An isoleucine offers its branched, water-shunning side chain from a helix of the target, an exonuclease domain-containing protein from Alphaproteobacteria. Nonpolar neighbors extend the patch, and charged residues border it. The binder modelled against this site is a nanobody.

Target sequence: MLKRKAADVIASLPWPLVMIDFEASSLDPAGYPIEVGLAVWPRPDEPIKGWSALICPTKAWIRDGHWSPASAKVHGLHGRDLVASGWPAERVARTLNAVVWPCGTAWCDGGPYDAQWARMLFRAANVGPTFVLDDWHRLAMTLGKVARERALTRLICRPAKHRARADAEQLLLALADAAEIEVGPVEDLNVARA

Starting nanobody: QVQLVETGGGLVQAGGSLRLSCAASGNIFSIEIMGWFRQAPGKQRELVAAIFNSGRTYYADSVKGRFTISRDNTKGSVYLQMNSLKPEDTAVYYCAALERYSKGGTWDYWGRGTQVTVSS

Modelled complex:
Amino acid sequence: MLKRKAADVIASLPWPLVMIDFEASSLDPAGYPIEVGLAVWPRPDEPIKGWSALICPTKAWIRDGHWSPASAKVHGLHGRDLVASGWPAERVARTLNAVVWPCGTAWCDGGPYDAQWARMLFRAANVGPTFVLDDWHRLAMTLGKVARERALTRLICRPAKHRARADAEQLLLALADAAEIEVGPVEDLNVARA
Amino acid sequence: QVQLVETGGGLVQAGGSLRLSCAASGNIFSIEIMGWFRQAPGKQRELVAAIFNSGRTYYADSVKGRFTISRDNTKGSVYLQMNSLKPEDTAVYYCAALERYSKGGTWDYWGRGTQVTVSS
Repeated sequence: MLKRKAADVIASLPWPLVMIDFEASSLDPAGYPIEVGLAVWPRPDEPIKGWSALICPTKAWIRDGHWSPASAKVHGLHGRDLVASGWPAERVARTLNAVVWPCGTAWCDGGPYDAQWARMLFRAANVGPTFVLDDWHRLAMTLGKVARERALTRLICRPAKHRARADAEQLLLALADAAEIEVGPVEDLNVARA
Repeated sequence: QVQLVETGGGLVQAGGSLRLSCAASGNIFSIEIMGWFRQAPGKQRELVAAIFNSGRTYYADSVKGRFTISRDNTKGSVYLQMNSLKPEDTAVYYCAALERYSKGGTWDYWGRGTQVTVSS
């Protein structure tokens, strides 16, 4: 009914707004996280900023984990890329903590999969998370029907092939659409060394 | 459960029109979005048009202005009016329904598809 309702709901959230997405070696229970992406929206009048890192798999993940050819087609990553360019689990976990800490919540749309991959990451890092994951879809339900439909229109058009940063950015852009807030081009999030 | 059955496909000359129908049965009141996908031989399946239960619509750029999606919420039926058809529109057209958007954008229910062939 009113665009003010969705904008009011979004304004009342714990800012900055942070979206998180994981890519994994497989959707099998033995799958492990291989890439993480963040999108941060500092204030409604500022650009969304994105960041991602490949995650160097632990020896245990390589030994015991599952690598799906089907998942590889979706993300386009190879184990060689993870070893060559991936960050150690501890560095990734500390970076996530530092980025999300001020608001304490990172939103995701992967449900139990994202939750499991986050747990694997933080366990491998031997670091406690400073934030909770929450469900983007639950948030979207609070916006009202028309606003939620604006957000979903963006998401149903997403390309089939995903990378973690791009997916996290689309979740924030979808909220901006719901609130009818125009945002400029997405910028790079400058993360300090964790 | 929701079942979807497409009708209305066939052979048509370029420039012609077809109207596809999708009959939905089962627990149709849980559906948020219905839509039409198409898949040409050797190509990936693509979303052509979608309609929300509020009447909000989406169209792929390739069909905008030529195709119109509509929905009868009381019957759970969805229609795709396809005008000014081109040979590039040749594909199997699938009706699909989504109860709730989830990761990856996978839709929950699919019809078996109906062939549309557009000849020069």

Nothing here was tested at the bench: the structures and all effects on binding are a model's predictions. Numbering runs sequentially along each chain and follows no antibody scheme.

That isoleucine is target Ile156, initially touched by the binder's framework Leu47 and by Tyr101 of its third binding loop, CDR3. Binder Phe52, Ser54, Arg56 and Tyr58 in CDR2 line the same helix, while Glu32 in CDR1 forms a salt bridge with target Arg148. Every substitution is made in the binder, on the baseline, meaning the best design so far.

## Design 1: positions 54 and 101

What does p.Ser54Tyr + p.Tyr101Gln do to the starting nanobody?

It ranks far lower. In the baseline, binder Ser54 hydrogen-bonds to target Glu149, while binder Tyr101 rests against target His137, Leu152, Leu155 and Ile156 and hydrogen-bonds to Arg158 and the Leu155 backbone. The variant cannot be placed reliably, so its contacts are unknown, and neither substitution can be blamed alone.

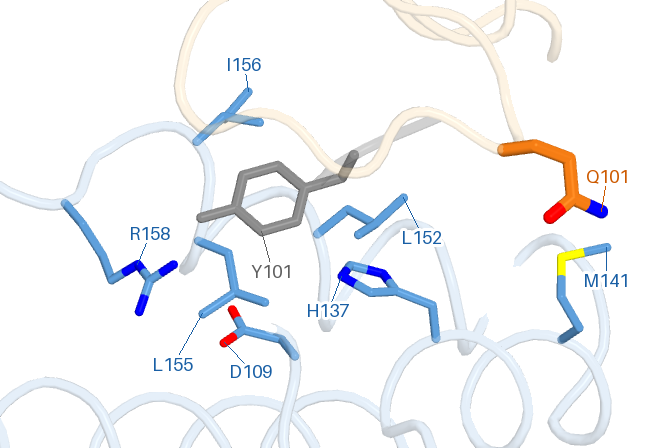
Binder p.Tyr101Gln is laid onto the earlier pose, old side chain gray and new orange, with target residues including His137, Leu155 and Ile156 in blue. Here and below, any dashes link polar atoms that lie close in one sampled model; the discussion ignores those that don't recur across predictions.

## Design 2: positions 50 and 104

How does p.Ala50Tyr + p.Gly104Asn, enlarging two small residues, fare?

Predicted binding is weaker. Both original residues only graze the target. In CDR2, Tyr50 now meets target Ile156 and hydrogen-bonds to Thr153; in CDR3, Asn104 reaches target Asp109 and Asp167. However, binder Leu47 leaves target Ile156, and binder Arg56 loses its bond to target Thr153. The new contacts may come at the expense of better ones.

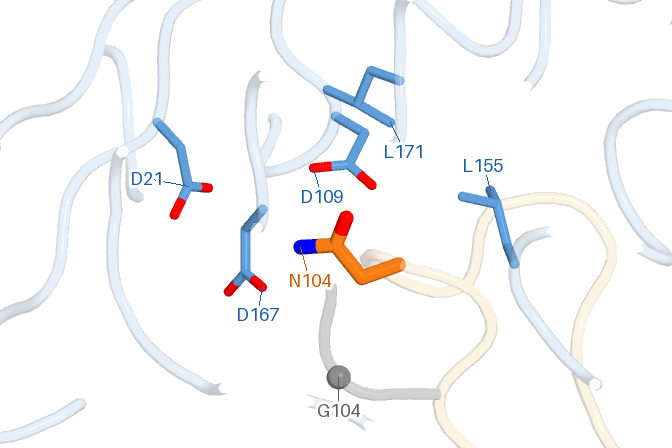
Binder p.Gly104Asn appears near target Asp21, Asp109 and Asp167, with the old binder laid onto the new pose.

## Design 3: position 98

What follows from p.Leu98Phe in CDR3?

The design is inferior by the score. Binder Leu98 has no lasting contact, whereas phenylalanine reaches target Leu152 and Ile156. The ring suits those nonpolar partners, but the pose shifts: binder Tyr58 loses target Thr153, and binder Tyr101 loses target His137 and Leu152. That disturbance plausibly outweighs the gain.

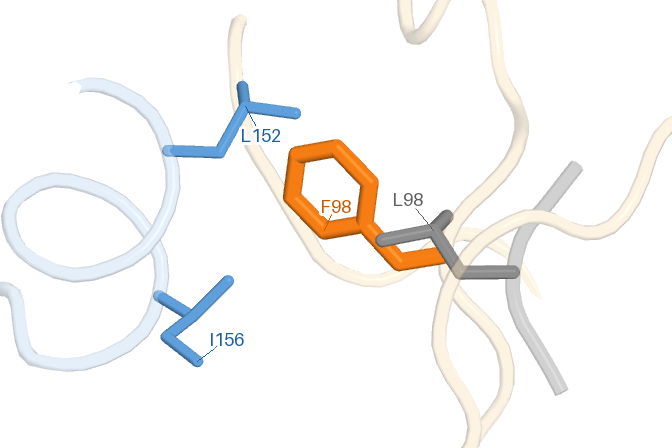
Binder p.Leu98Phe is shown with target Leu152 and Ile156.

## Design 4: positions 52 and 101

What happens when p.Phe52His + p.Tyr101Trp exchanges two rings for others?

Predicted affinity decreases sharply, and no trustworthy pose emerges. In the baseline, binder Phe52 lies against target Glu149, Leu152 and Thr153. Histidine is more polar, and tryptophan needs more room than binder Tyr101 occupies near target His137. Either could be responsible.

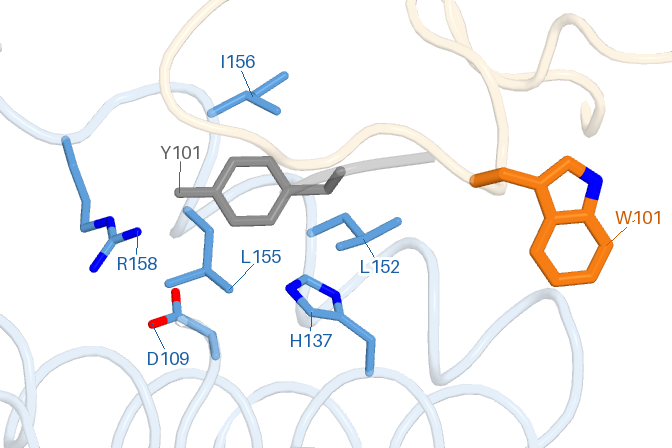
Binder p.Tyr101Trp is laid onto the earlier pose, near target His137, Leu152, Leu155 and Ile156.

## Design 5: position 104

How does p.Gly104Val compare with the starting nanobody?

It ranks higher and becomes the baseline. Glycine only brushes target Arg158 and His162; valine settles against target Leu155 and Ile156, and its backbone hydrogen-bonds to Arg158. Binder Tyr101 trades target Leu152 and Leu155 for Met141, and the backbone of binder Ser102 bonds to target His137. Covering nonpolar surface with a compact nonpolar side chain probably helps, as may the rearranged loop contacts.

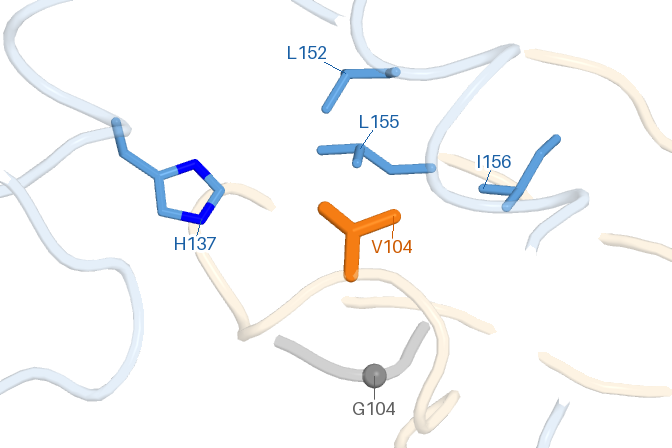
Binder p.Gly104Val appears with target His137, Leu152, Leu155 and Ile156, the old binder laid onto the new pose.

## Design 6: position 29

With Val104 carried forward, what is the effect of p.Phe29Ser in CDR1?

It is predicted to be harmless, with no gain, and the baseline stays. Neither side chain holds a steady contact with the target, which may explain the indifference. The backbone bond from binder Val104 to target Arg158 disappears at no evident cost.

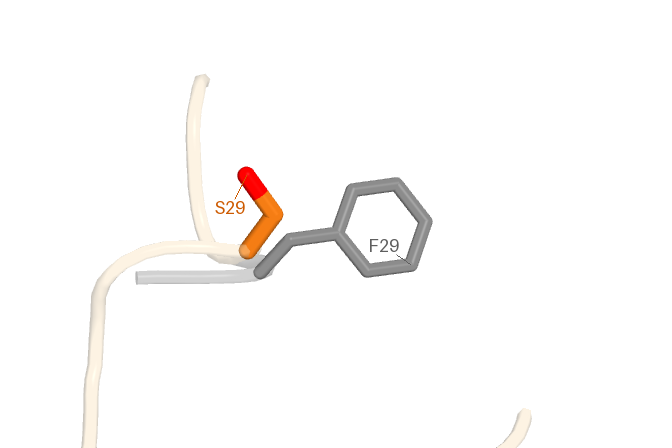
Binder p.Phe29Ser is shown with no target residue close enough to draw.

## Design 7: positions 53 and 101

Where does p.Asn53Asp + p.Tyr101Gly rank?

It ranks about level with the baseline and is not kept. Binder Tyr101 leans on target His137, Met141 and Arg148, while glycine scarcely reaches His137. Binder position 53, previously out of contact, brings a negative charge near target Glu149. Both changes look unfavorable, so the contacts do not explain the tie.

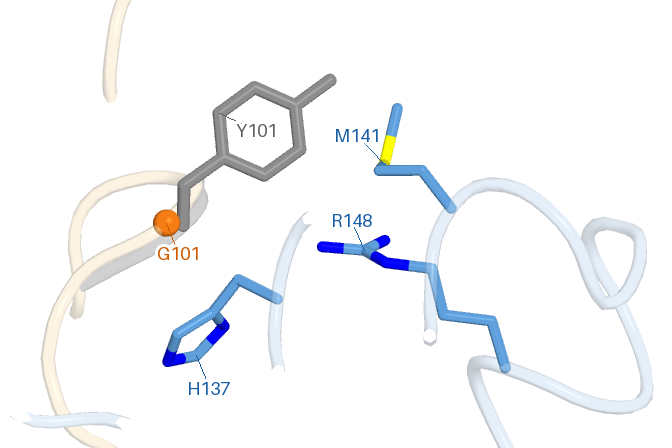
Binder p.Tyr101Gly is shown with target His137, Met141 and Arg148.

## Design 8: positions 53 and 56

What does p.Asn53Asp + p.Arg56Tyr do in CDR2?

Predicted affinity increases, and both substitutions join Val104 in the baseline. Binder Arg56 touches target Glu149 and Arg150 and hydrogen-bonds to Thr153; tyrosine keeps only Glu149, and binder Asp53 has no steady partner. Elsewhere, binder Ile33 gains target Ile156 and binder Leu47 gains target Cys157. Closer seating on the helix may account for the gain, but this comparison cannot divide the credit.

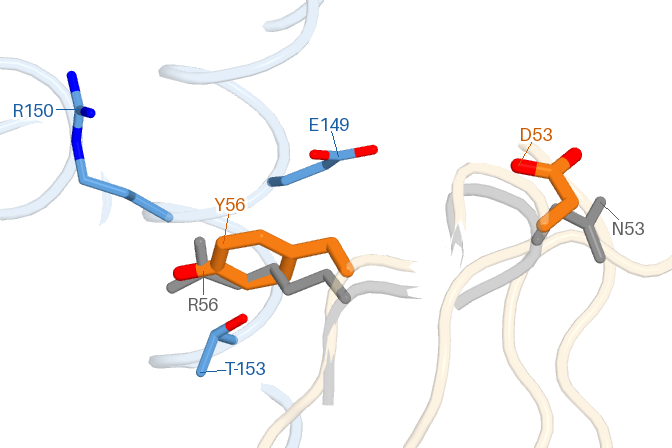
Binder p.Asn53Asp + p.Arg56Tyr is shown with target Glu149, Arg150 and Thr153.

## Design 9: positions 52 and 107

How does the interface respond to p.Phe52Leu + p.Trp107Phe?

Predicted binding is much weaker. Binder Phe52 covers target Glu149 and Leu152, but leucine retains only Glu149. In CDR3, either ring at 107 touches target Ile156. Binder Tyr101 also loses its bond to target His137 and its contact with Met141. Losing the flat ring at 52 is a plausible cause, though it is not tested alone.

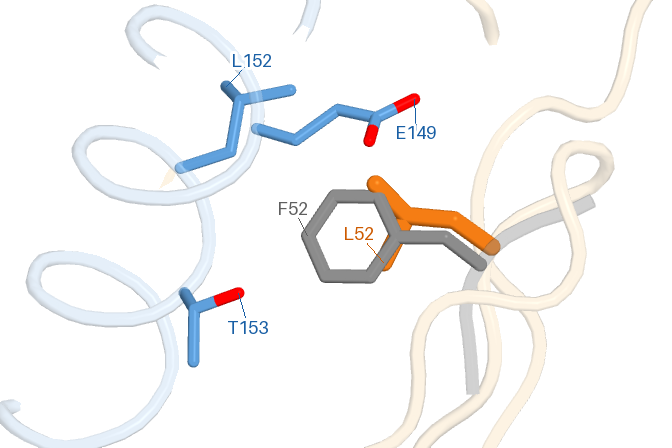
Binder p.Phe52Leu is shown with target Glu149, Leu152 and Thr153.

## Design 10: positions 58 and 107

What comes of p.Tyr58Phe + p.Trp107Tyr?

The pair is predicted to be harmful. Binder position 58 still meets target Thr153 and Cys157, and binder position 107 still meets target Ile156, although binder Ile33 loses target Leu152. The missing hydroxyl or the smaller ring could loosen the fit, but such similar contacts explain little.

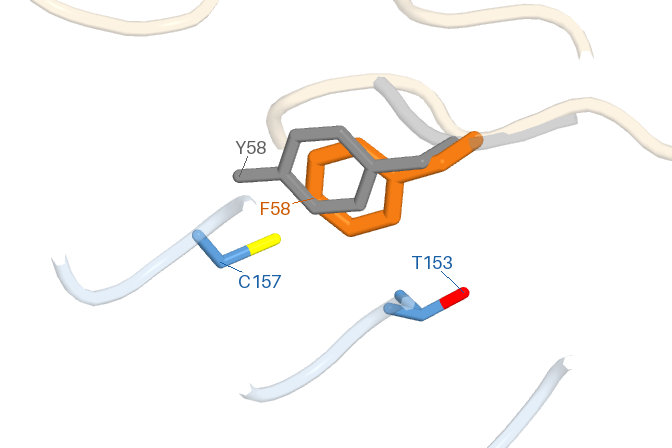
Binder p.Tyr58Phe is shown with target Thr153 and Cys157.

## Design 11: positions 100 and 104

What do two added CDR3 aromatics, p.Arg100Trp + p.Val104Phe, bring?

Predicted affinity is essentially unchanged, and the baseline stays. Either residue at binder position 100 only skims target Arg148. Binder Phe104 spreads over target Asp109, Trp136, His137, Leu152 and Leu155, with backbone bonds to Asp109 and Arg158. Valine's contact with target Ile156 goes, however, as does binder Ile33's with target Leu152, so gains and losses may cancel.

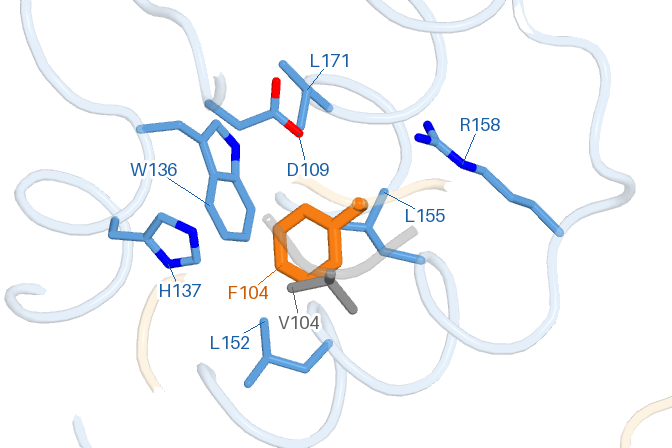
Binder p.Val104Phe is shown among target residues including Asp109, Trp136, His137, Leu152 and Leu155.

## Design 12: position 58

How does p.Tyr58Asp fare?

It ranks lower. The binder's tyrosine spans target Thr153 and Cys157, whereas the short aspartate reaches only Thr153. This single substitution suggests that the spot prefers a broad, uncharged side chain: a carboxylate is costly to draw out of water and gains no salt bridge here.

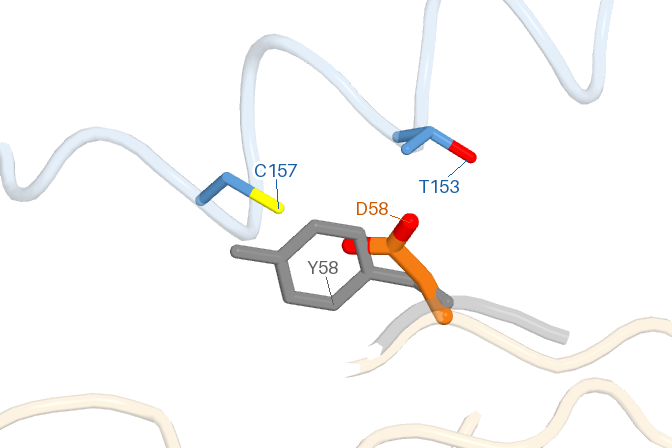
Binder p.Tyr58Asp is shown with target Thr153 and Cys157.

## Design 13: position 98

What is the effect of p.Leu98Tyr?

The design is equivalent by the score and is not adopted. Tyrosine turns a glancing touch on target Ile156 into full contact, and binder Val104 and Trp107 gain hydrogen bonds to the target. Meanwhile, binder Ile33 loses its packing against target Leu152, as does binder Lys103 against target Asp109. Again, a ring at 98 seems to trade one contact for another.

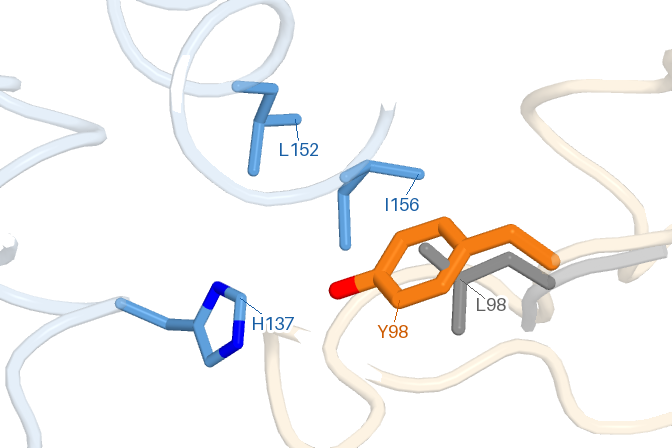
Binder p.Leu98Tyr is shown with target His137, Leu152 and Ile156.

## Design 14: positions 52 and 102

Where does p.Phe52Glu + p.Ser102Asn leave the binder?

It is far inferior by the score, with no dependable pose. Glutamate would put a negative charge where binder Phe52 meets target Leu152 and the acidic Glu149, a likely mismatch. Binder Ser102, whose backbone bonds to target His137, changes too, so the cause remains uncertain.

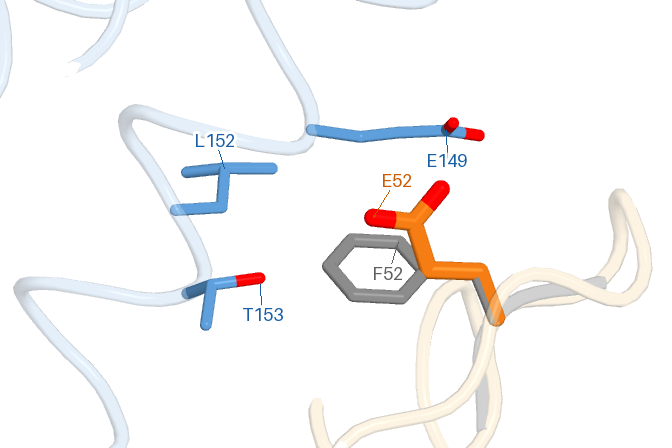
Binder p.Phe52Glu is laid onto the earlier pose, beside target Glu149, Leu152 and Thr153.

## Design 15: position 56

What happens when p.Tyr56Arg restores the original residue?

Predicted binding is about the same, and Tyr56 stays. Arginine regains target Arg150 and the bond to Thr153, but binder Glu32 and Asp53 now lie near the like-charged target Glu149, and binder Ile33 loses target Ile156. Tyrosine alone therefore seems not to explain the gain in design 8. Binder Asp53 may contribute, though its contacts do not show how.

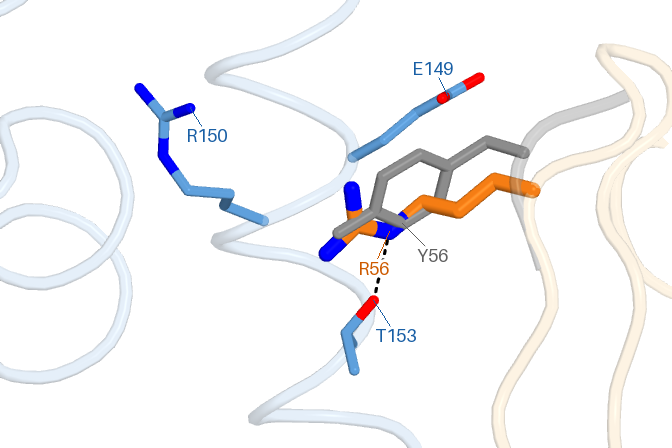
Binder p.Tyr56Arg is shown with target Glu149, Arg150 and Thr153.

## Design 16: position 101

What does removing a hydroxyl through p.Tyr101Phe do?

The substitution is predicted to be harmless, and the baseline stands. Both rings rest on target His137 and Met141. The hydrogen bond to His137 comes from the binder's backbone and survives, so the hydroxyl appears dispensable in this baseline.

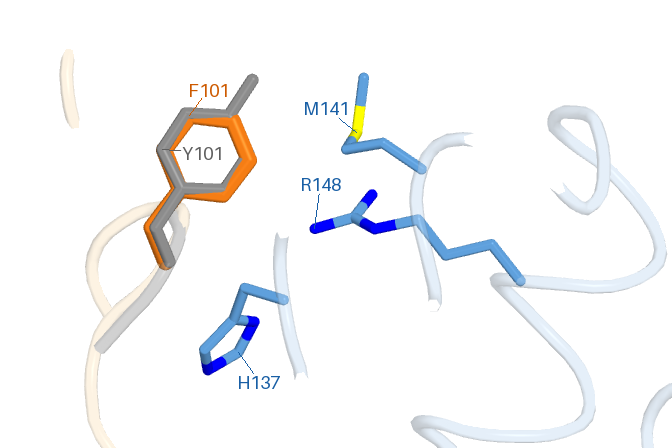
Binder p.Tyr101Phe is shown with target His137, Met141 and Arg148.

## Design 17: position 58

How does the larger ring of p.Tyr58Trp compare?

It ranks alongside the baseline, which keeps tyrosine. Tryptophan covers the same target residues, Thr153 and Cys157. There seems to be room for the extra bulk, but no new partner for it.

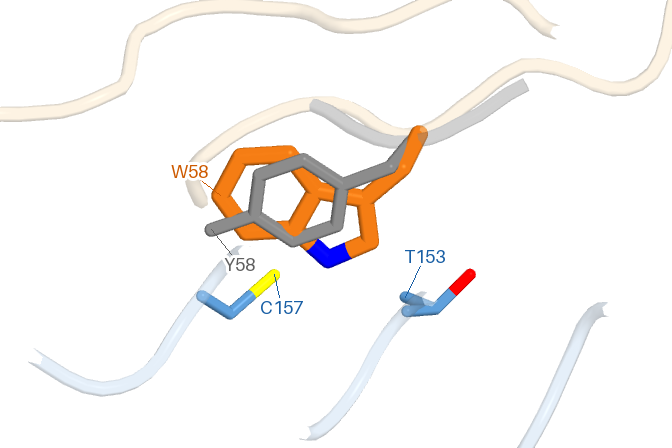
Binder p.Tyr58Trp is shown with target Thr153 and Cys157.

## Design 18: position 104

What follows from p.Val104Arg?

Predicted affinity decreases steeply. Valine nestles against target Leu155 and Ile156, while arginine finds no stable contact. Binder Tyr101 loses its backbone bond to target His137, and binder Lys103 its salt bridge to target Asp109. A long, charged side chain probably suits this nonpolar patch poorly and unsettles the surrounding loop.

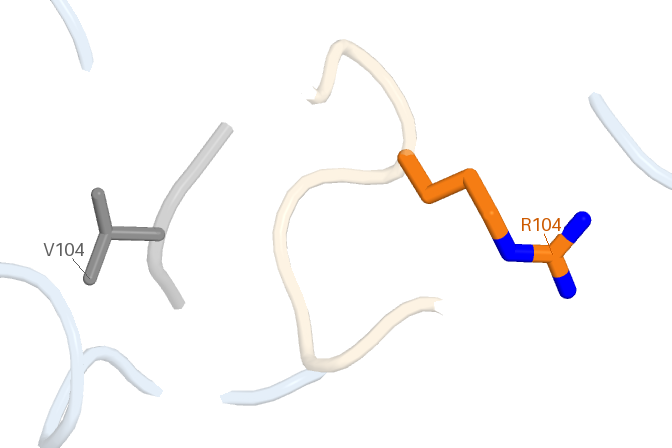
Binder p.Val104Arg appears with the old binder laid onto the new pose and no target residue close enough to draw.

## What the target wants

The best overall is design 8, carrying p.Asn53Asp + p.Arg56Tyr + p.Gly104Val. It ranks far higher than the starting nanobody, and its interface is predicted with confidence.

Final nanobody: QVQLVETGGGLVQAGGSLRLSCAASGNIFSIEIMGWFRQAPGKQRELVAAIFDSGYTYYADSVKGRFTISRDNTKGSVYLQMNSLKPEDTAVYYCAALERYSKVGTWDYWGRGTQVTVSS

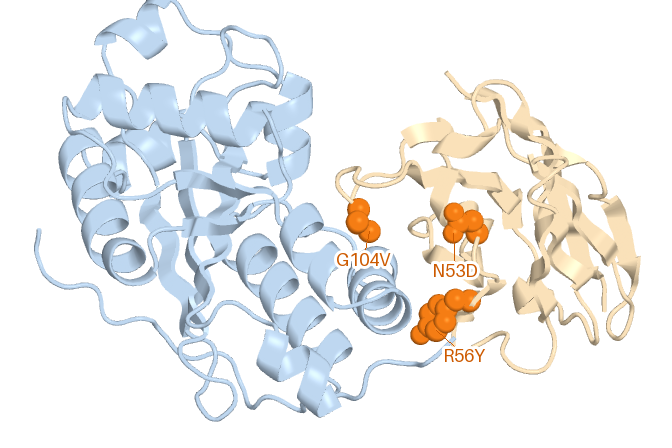
The whole final complex shows the target in pale blue and the binder in pale orange, with side chains that differ from the start as orange spheres.

The predictions favor nonpolar cover around target Ile156, supplied by binder Ile33, Leu47, Val104 and Trp107. Valine at 104 is the clearest single gain, and phenylalanine there is tolerated in a paired substitution. Along the helix, they favor tyrosine or tryptophan at binder position 58 and keeping Phe52: every design replacing it ranks far lower, although each carries a second substitution.

Polar contacts surround this core. Binder Glu32 pairs with target Arg148, binder Ser54 with target Glu149, and binder Lys103 with target Asp21 and Asp109, though none is tested alone. The binder backbone at 101 and 102 bonds to target His137. In the final setting, binder position 101 accepts tyrosine or phenylalanine, and 56 accepts tyrosine or arginine.

The predictions argue against aspartate at binder position 58 and arginine at 104, and show no reward for a ring at 98. They favor uncharged side chains that cover the helix's nonpolar face while leaving their neighbors well seated.